Engineer: I want to start with the surface being covered. The target is a RelB/DinJ family antitoxin from Coriobacteriia, a type II toxin-antitoxin protein. The binder is a 76-residue minibinder that lies along the target's first strand, over its two helices and against the loop after them.
Target sequence: MANSNVTIRIDDELKKQADEMFDELGMSFTTAVNVFVKQALREGALPFEVTLHPRGRTAYDYATEDLPAK
Starting binder sequence: GETEVTISIQLDDEMLRRLRRNPERIERLARKADRLAERFARKAGGGSGDEKKIAIVAIIISKTLIELIAIARRRS

In silico complex, binder last:
Amino acid sequence: MANSNVTIRIDDELKKQADEMFDELGMSFTTAVNVFVKQALREGALPFEVTLHPRGRTAYDYATEDLPAK
Amino acid sequence: GETEVTISIQLDDEMLRRLRRNPERIERLARKADRLAERFARKAGGGSGDEKKIAIVAIIISKTLIELIAIARRRS
């Protein structure tokens, strides 16, 4: 396990809105980014797509995103 | 304007291997996040707060993944 320090440049207003949203979830900015990024790396998929659809993401969405070239 | 945010990301060995072994797959995921952010940013201008939240998260995920790939490439 290793820590990587990642620096991103984001719009001031975007950062403020993100802080407000993550505060609603009881998370710091850093904690929230770790959760989302780690999940994306583990699953190879975007986690928020699952919550957008009332019925959830289909297996088709994951398969087409992750299909190998061969 | 813009602000710089430094985030300490704790990666286990499996995540590090995925970044190093197949960065193109992770890059495609970041590009998907960018596309979703653009789509939902347009709707957020006239739409629900949930669409705005999705756009925000997508942008942050995309930027973070791209920087992680760059770090992994420099250390490989």

Analyst: The binder's first strand, residues 2 to 11, pairs backbone to backbone with target strand A2 to I10. Its third helix lays I56, V57, I60 and L65 over greasy target residues such as M21, F36, V33 and L41. Its first two helices run past K38, L41 and R42 and on toward L46. Both the structures and the verdicts we discuss are a model's predictions; none of them is a lab measurement.

Engineer: First candidate: E14V. Binder E14 sits on the first helix with no steady target contact. I'm curious whether this substitution leaves the target bound more firmly than the running best does.

Analyst: No, just as firmly, by prediction, so the running best stays. V14 finds no steady contact either. A few contacts elsewhere drop out, including R18's packing on target R42. Probably little changes because neither side chain engages the target.

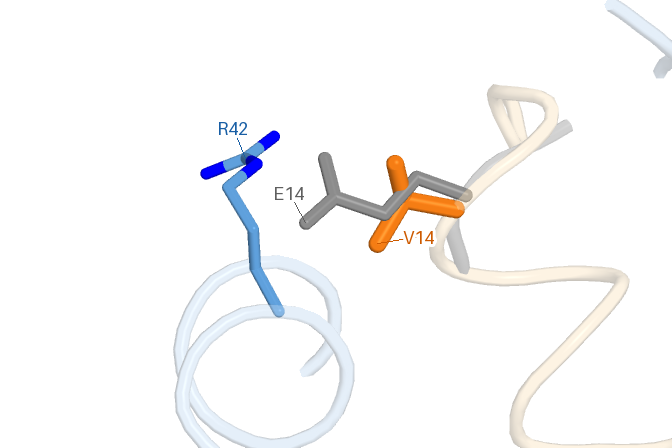
Close-up of E14V near target residue R42, with the old side chain in gray, the new one in orange and the target's residues in blue. Throughout, dashed lines are the polar contacts of just the one model drawn; the description keeps to bonds found in a majority of the models.

Engineer: Next, E14D + K32A + F40Y. On the second helix, K32 packs on target L46 and F40 only grazes L52. Should I prioritize this candidate when choosing which binders to make?

Analyst: No particular reason; predicted binding is unchanged, and the running best stays. D14, A32 and Y40 all lack steady contacts, and R18 loses a side-chain H-bond to the backbone of L41. The contacts given up at 32 and 40 were probably too peripheral to matter much.

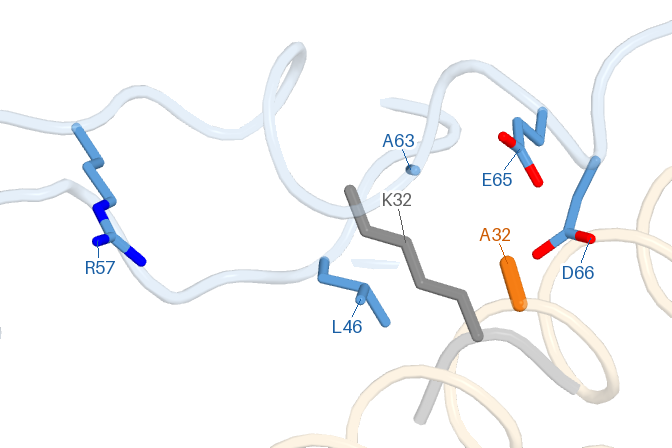
Close-up of K32A, with target residues L46, R57, A63, E65 and D66.

Engineer: Now K53V + T64Y, both on the third helix. K53 packs on target M21 and forms a salt bridge with E24; T64 packs on V33 and V37. If this variant were made, would it lose grip on the target?

Analyst: No, its grip is predicted to stay the same, and the running best is kept. V53 still packs on M21 but loses the salt bridge. Y64 spreads over V6, I8, F29 and V33. The larger aromatic surface may offset the lost charge pair, though the two substitutions were not separated.

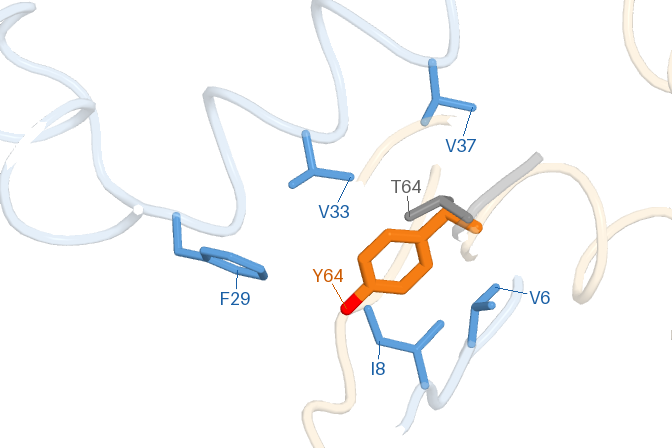
Close-up of T64Y, with target residues V6, I8, F29, V33 and V37.

Engineer: S8P + K32R. S8, on the strand, makes a backbone H-bond to target N34, and K32 packs on L46. Would swapping the running best for this variant improve our hit?

Analyst: No, it's predicted to be a lateral change, so no swap. P8 keeps the backbone H-bond and adds packing on T30. R32 trades L46 for a salt bridge with E49. Since S8's bond came from its backbone, losing the serine side chain probably costs little.

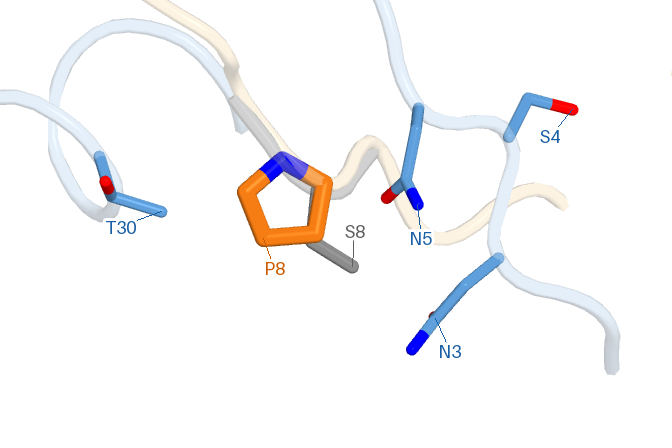
Close-up of S8P, with target residues N3, S4, N5 and T30.

Engineer: Briefly: E4D + L29M and binding? E4 packs on target T7 and R9 and pairs its charge with R9, while L29 packs on A40, G44, A45 and L46.

Analyst: No effect predicted; the running best stands. D4 keeps the salt bridge and T7, and M29 keeps all four of its neighbors. Both substitutions are conservative, one preserving charge and the other greasiness, which probably explains the tie.

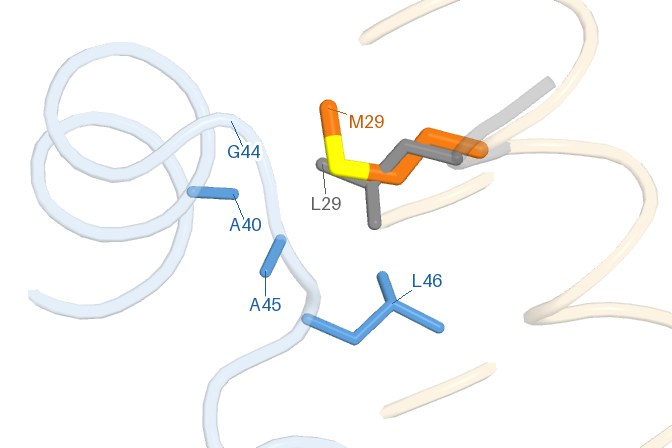
Close-up of L29M, with target residues A40, G44, A45 and L46.

Engineer: I54K + A58L, on the third helix. I54 packs on target F48 and L52, and A58 on F48 alone. How does this pair change affinity for the target?

Analyst: It probably raises it, a plain predicted gain, and both substitutions are carried forward. K54 still packs on F48 and adds an H-bond to T51. L58 reaches L46, P47 and F48. Leucine's larger greasy side chain likely covers more of the loop, but the pair came together, so the credit can't be divided.

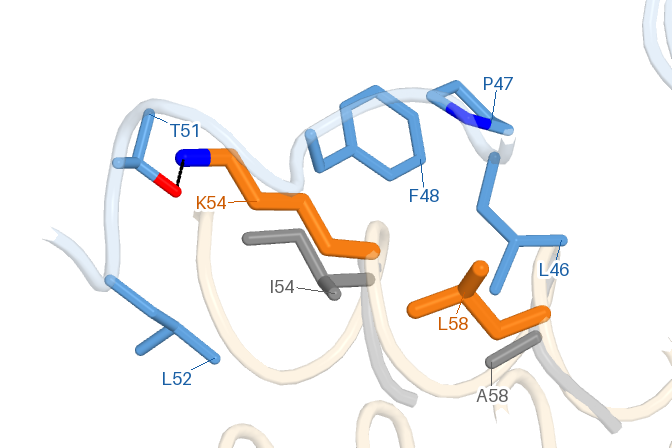
Close-up of I54K and A58L, with target residues L46, P47, F48, T51 and L52.

Engineer: On that new running best, V5M + S8N + V57L. V5 pairs with target I8 through the backbone and packs on K15 and F29. S8 has its backbone H-bond to N34, and V57 packs on M21, F22, F36 and F48. Does this candidate leave the target bound more firmly?

Analyst: No, less firmly, by prediction, so all three are dropped. M5 adds I8 and I10, and N8 adds N3 and an H-bond to N5. L57, however, keeps only F36 and F48, and L58 loses L46. The poorer fit of the larger L57 may contribute, but no single substitution can be blamed.

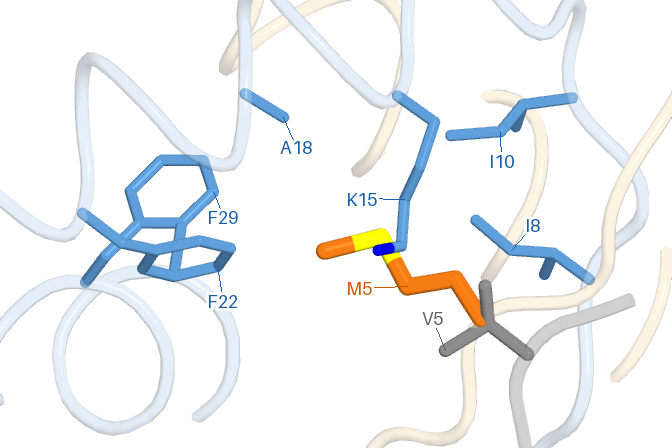
Close-up of V5M, with target residues I8, I10, K15, A18, F22 and F29.

Engineer: E2M + T3I + L29M. E2 packs on target I10. T3 pairs with I10 through the backbone, makes a backbone H-bond to D12 and packs on K15. L29 packs on A40, G44, A45 and L46. Is this one to prioritize?

Analyst: There's no particular reason to; predicted binding is unchanged and the running best stays. M2 extends to R9 and D11. I3 keeps the I10 pairing and packs on I10 and D12, but loses its backbone H-bond to D12. M29 gives up A45. Added greasy contact probably balances what is lost.

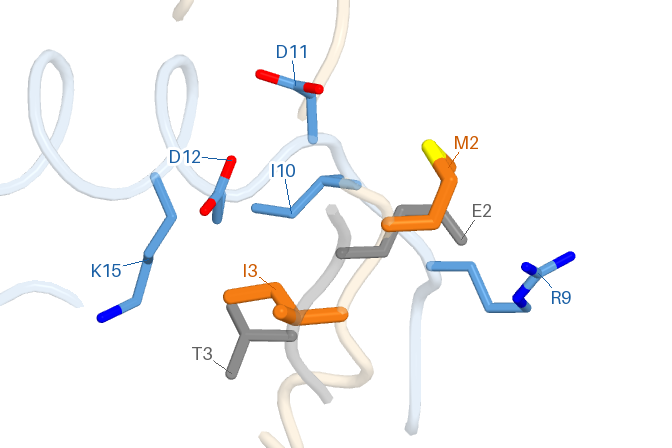
Close-up of T3I and E2M, with target residues R9, I10, D11, D12 and K15.

Engineer: M15W + K43H. M15, on the first helix, packs on target K38, L41 and R42; K43, on the second, packs on L52. Would this variant lose grip if it were made?

Analyst: Yes, its grip is predicted to loosen, and the running best is kept. W15 holds L41 and R42 but not K38, and H43 has no steady contact. R18 also loses its side-chain H-bonds to the backbones of L41 and R42. The bulk of tryptophan may disturb R18, though K43H could share the blame.

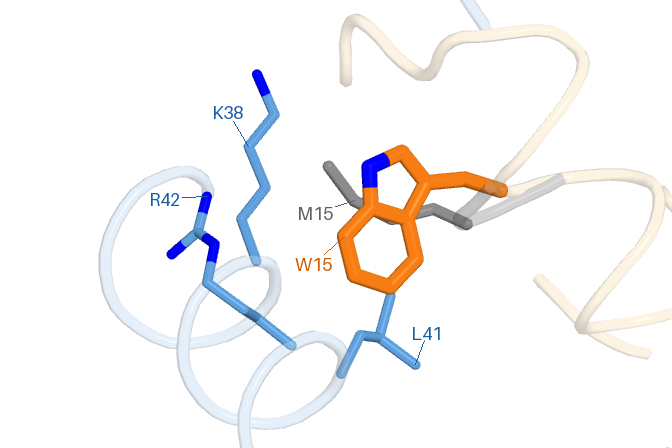
Close-up of M15W, with target residues K38, L41 and R42.

Engineer: R18K + F40M. The R18 side chain H-bonds to the backbones of target L41 and R42 and packs on R42. F40 now packs on F48 and L52. Would the swap improve our hit?

Analyst: No, the prediction is a sideways move, and neither substitution is adopted. K18 keeps both H-bonds but not the packing, while M40 only skims F48. Lysine probably serves at 18 because it is also long, positive and able to H-bond.

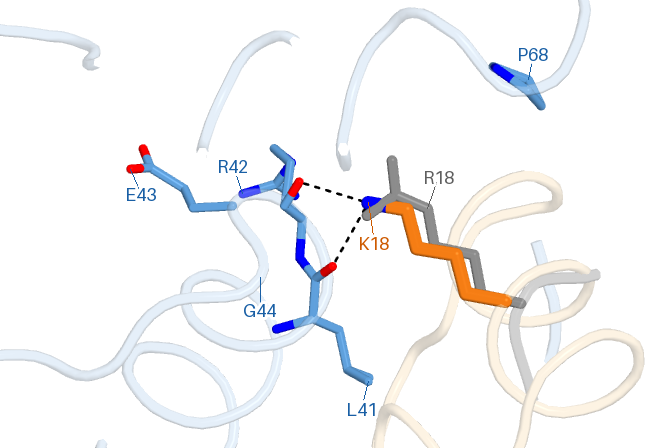
Close-up of R18K, with target residues L41, R42, E43, G44 and P68.

Engineer: Briefly: S8P + L29R and binding? S8 offers its backbone H-bond to target N34, and L29 packs on A40, G44, A45 and L46.

Analyst: No effect predicted; the running best stays. P8 again keeps the N34 bond and adds T30. R29 swaps its packing for a side-chain H-bond to the backbone of G44 and a salt bridge with E49. Those polar contacts probably compensate for the lost greasy ones.

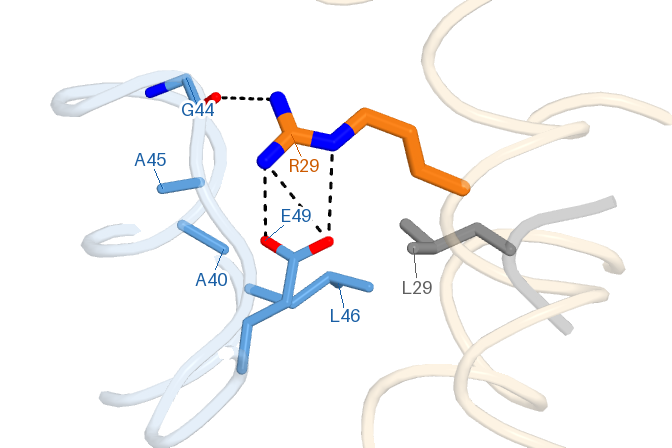
Close-up of L29R, with target residues A40, G44, A45, L46 and E49.

Engineer: G1E + E4V. G1 pairs with target D12 through the backbone, and E4 packs on T7 and R9. How does this candidate change affinity?

Analyst: It probably leaves it unchanged, so the running best stands. E1 keeps the backbone pairing but puts a negative charge near D12's own. V4 merely grazes T7, I8 and R9. The retained pairing may be why so little shifts.

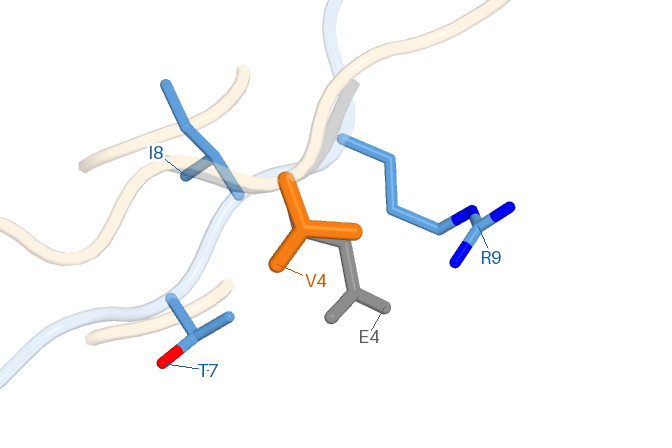
Close-up of E4V, with target residues T7, I8 and R9.

Engineer: F40Y by itself. F40 packs on target F48 and L52. Does the tyrosine leave the target bound more firmly than the running best does?

Analyst: No, just as firmly, according to the prediction, and F40 stays. Y40 still packs on F48 and adds a side-chain H-bond to that residue's backbone, but loses L52. One polar contact gained for one greasy contact lost probably nets out.

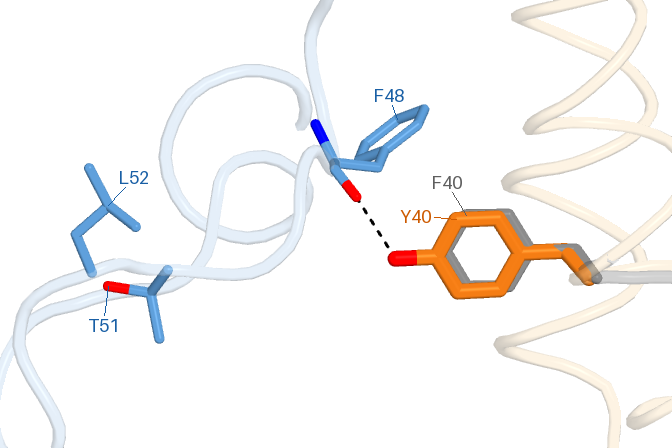
Close-up of F40Y, with target residues F48, T51 and L52.

Engineer: V5Y + S8T. V5 has its backbone pairing with target I8 and packs on K15 and F29; S8 has its backbone H-bond to N34. Should this candidate get priority?

Analyst: No particular reason; binding is predicted to be unchanged, and the running best is kept. Y5 keeps the pairing and K15 and gains I10, but leaves F29. T8 keeps the N34 bond and adds N3 and an H-bond to N5. The gains and losses appear to cancel.

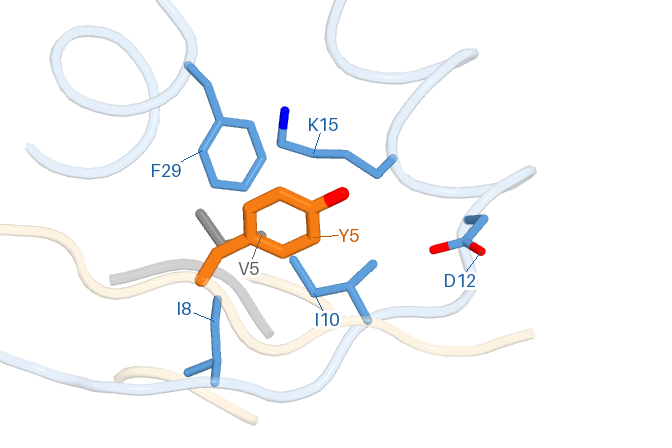
Close-up of V5Y, with target residues I8, I10, D12, K15 and F29.

Engineer: G1S + M15E + L36R. G1 pairs with target D12 through the backbone. M15 packs on K38, L41 and R42, and L36, on the second helix, packs on L46, E49 and L52. Would this variant lose grip?

Analyst: No, its grip is predicted to tighten plainly, and all three are carried forward. S1 keeps the pairing and adds a side-chain H-bond to D12. E15 forms salt bridges with K38 and R42, while R36 has no steady contact. A negative side chain facing two positive ones likely helps, but the three were not tested apart.

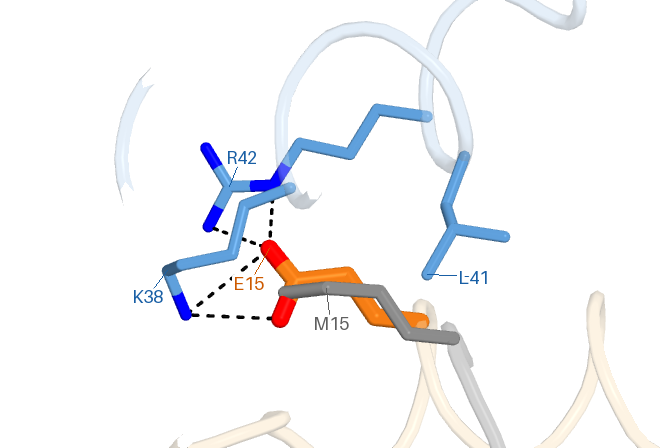
Close-up of M15E, with target residues K38, L41 and R42.

Engineer: On this newer running best, I61T alone. I61, on the third helix, packs on target F36 and P47. Would the swap improve our hit?

Analyst: Yes, a plain improvement by prediction, and T61 is carried forward. T61 packs on F36 and V37 instead, and T64 picks up V6. These contacts don't really explain the gain; threonine is smaller and more polar, but that alone doesn't account for it.

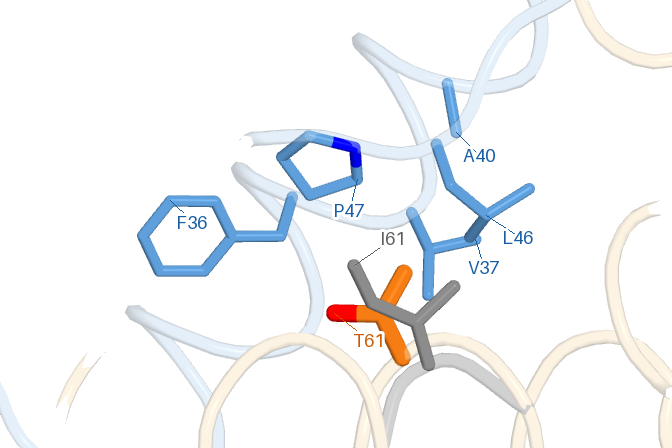
Close-up of I61T, with target residues F36, V37, A40, L46 and P47.

Engineer: Briefly: L19P and binding? L19 is within the first helix and packs on target L41.

Analyst: Impairs it, with a large predicted drop, so L19 stays. P19 still packs on L41, but the salt bridges from D12 and E14 to target R42, and from E15 to K38, disappear. Proline fits poorly inside a helix, so it probably disturbs how the neighboring acids are held.

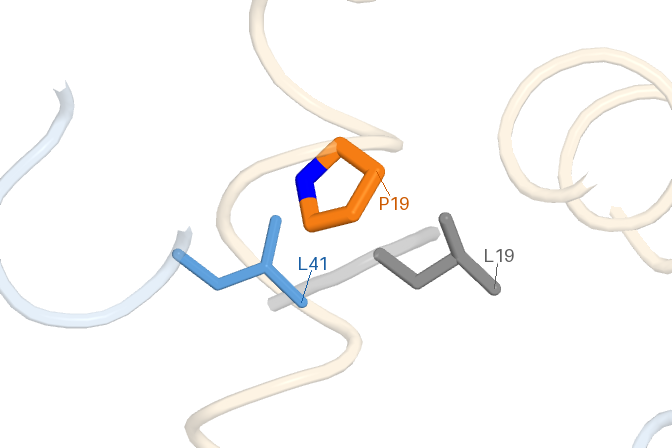
Close-up of L19P, with target residue L41.

Engineer: T3I + D34E + K52H. T3 pairs with target I10 through the backbone, makes a backbone H-bond to D12 and packs on D12 and K15. D34 touches nothing steadily, and K52 grazes Q17. How does this change affinity?

Analyst: It probably leaves it unchanged, and the running best stays. I3 keeps the I10 pairing and its packing but loses the backbone H-bond to D12. E34 remains without contact, and H52 gains an H-bond to Q17. That small trade of polar contacts may explain the tie.

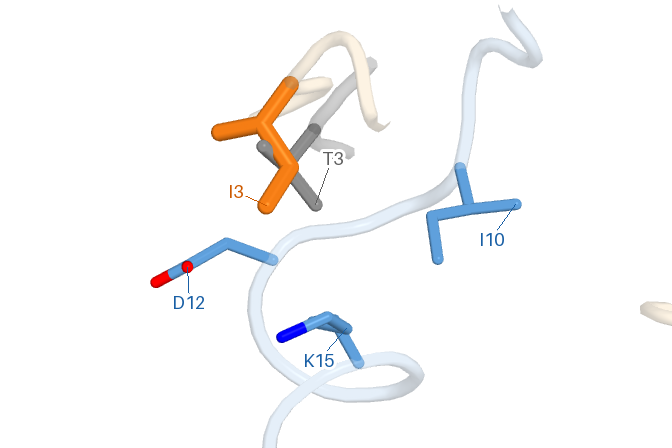
Close-up of T3I, with target residues I10, D12 and K15.

Engineer: Which design is the overall best, then?

Analyst: The one that took up I61T. It carries G1S, M15E, L36R, I54K, A58L and I61T, and is predicted to bind far better than the start.
Final binder sequence: SETEVTISIQLDDEELRRLRRNPERIERLARKADRRAERFARKAGGGSGDEKKKAIVLIITSKTLIELIAIARRRS

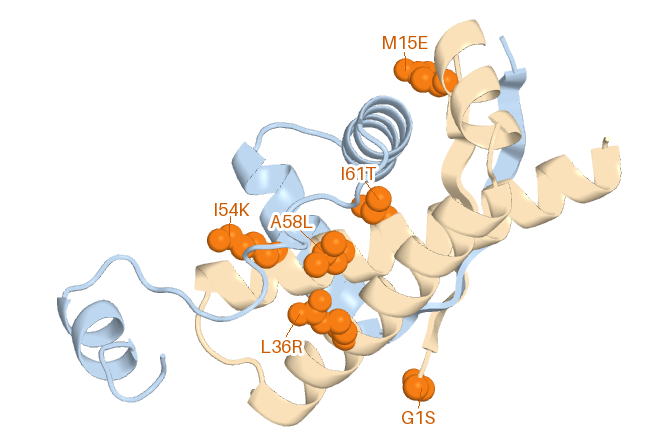
The whole final complex, with the target in pale blue, the binder in pale orange and the side chains that differ from the start as orange spheres.

Engineer: What does this target want from a binder?

Analyst: The predictions favor three things.

First, a strand that pairs with target residues A2 to I10. Positions 3, 5 and 8 accept several side chains while their main backbone bonds persist, although M5 and N8 were both in a candidate that lost ground.

Second, acid on the first helix facing K38 and R42. E15 arrived with a gain and W15 with a loss, each in company. Position 18 seems to need a long, positive side chain, either arginine or lysine. Keep proline out of position 19; that warning comes from a substitution tested alone.

Third, a third helix that is greasy where it meets the target's core and loop. I56, V57 and I60 cover M21, F36, F29 and V33, and L58 covers L46, P47 and F48. Be wary of leucine at 57, which appeared only in a losing trio. Lysine at 54 suits the loop near T51, though it shares its credit with L58. Threonine at 61 is favored on its own evidence, even without a clear reason.

Positions 29, 32 and 40 look forgiving, so they are less promising places to seek a large gain.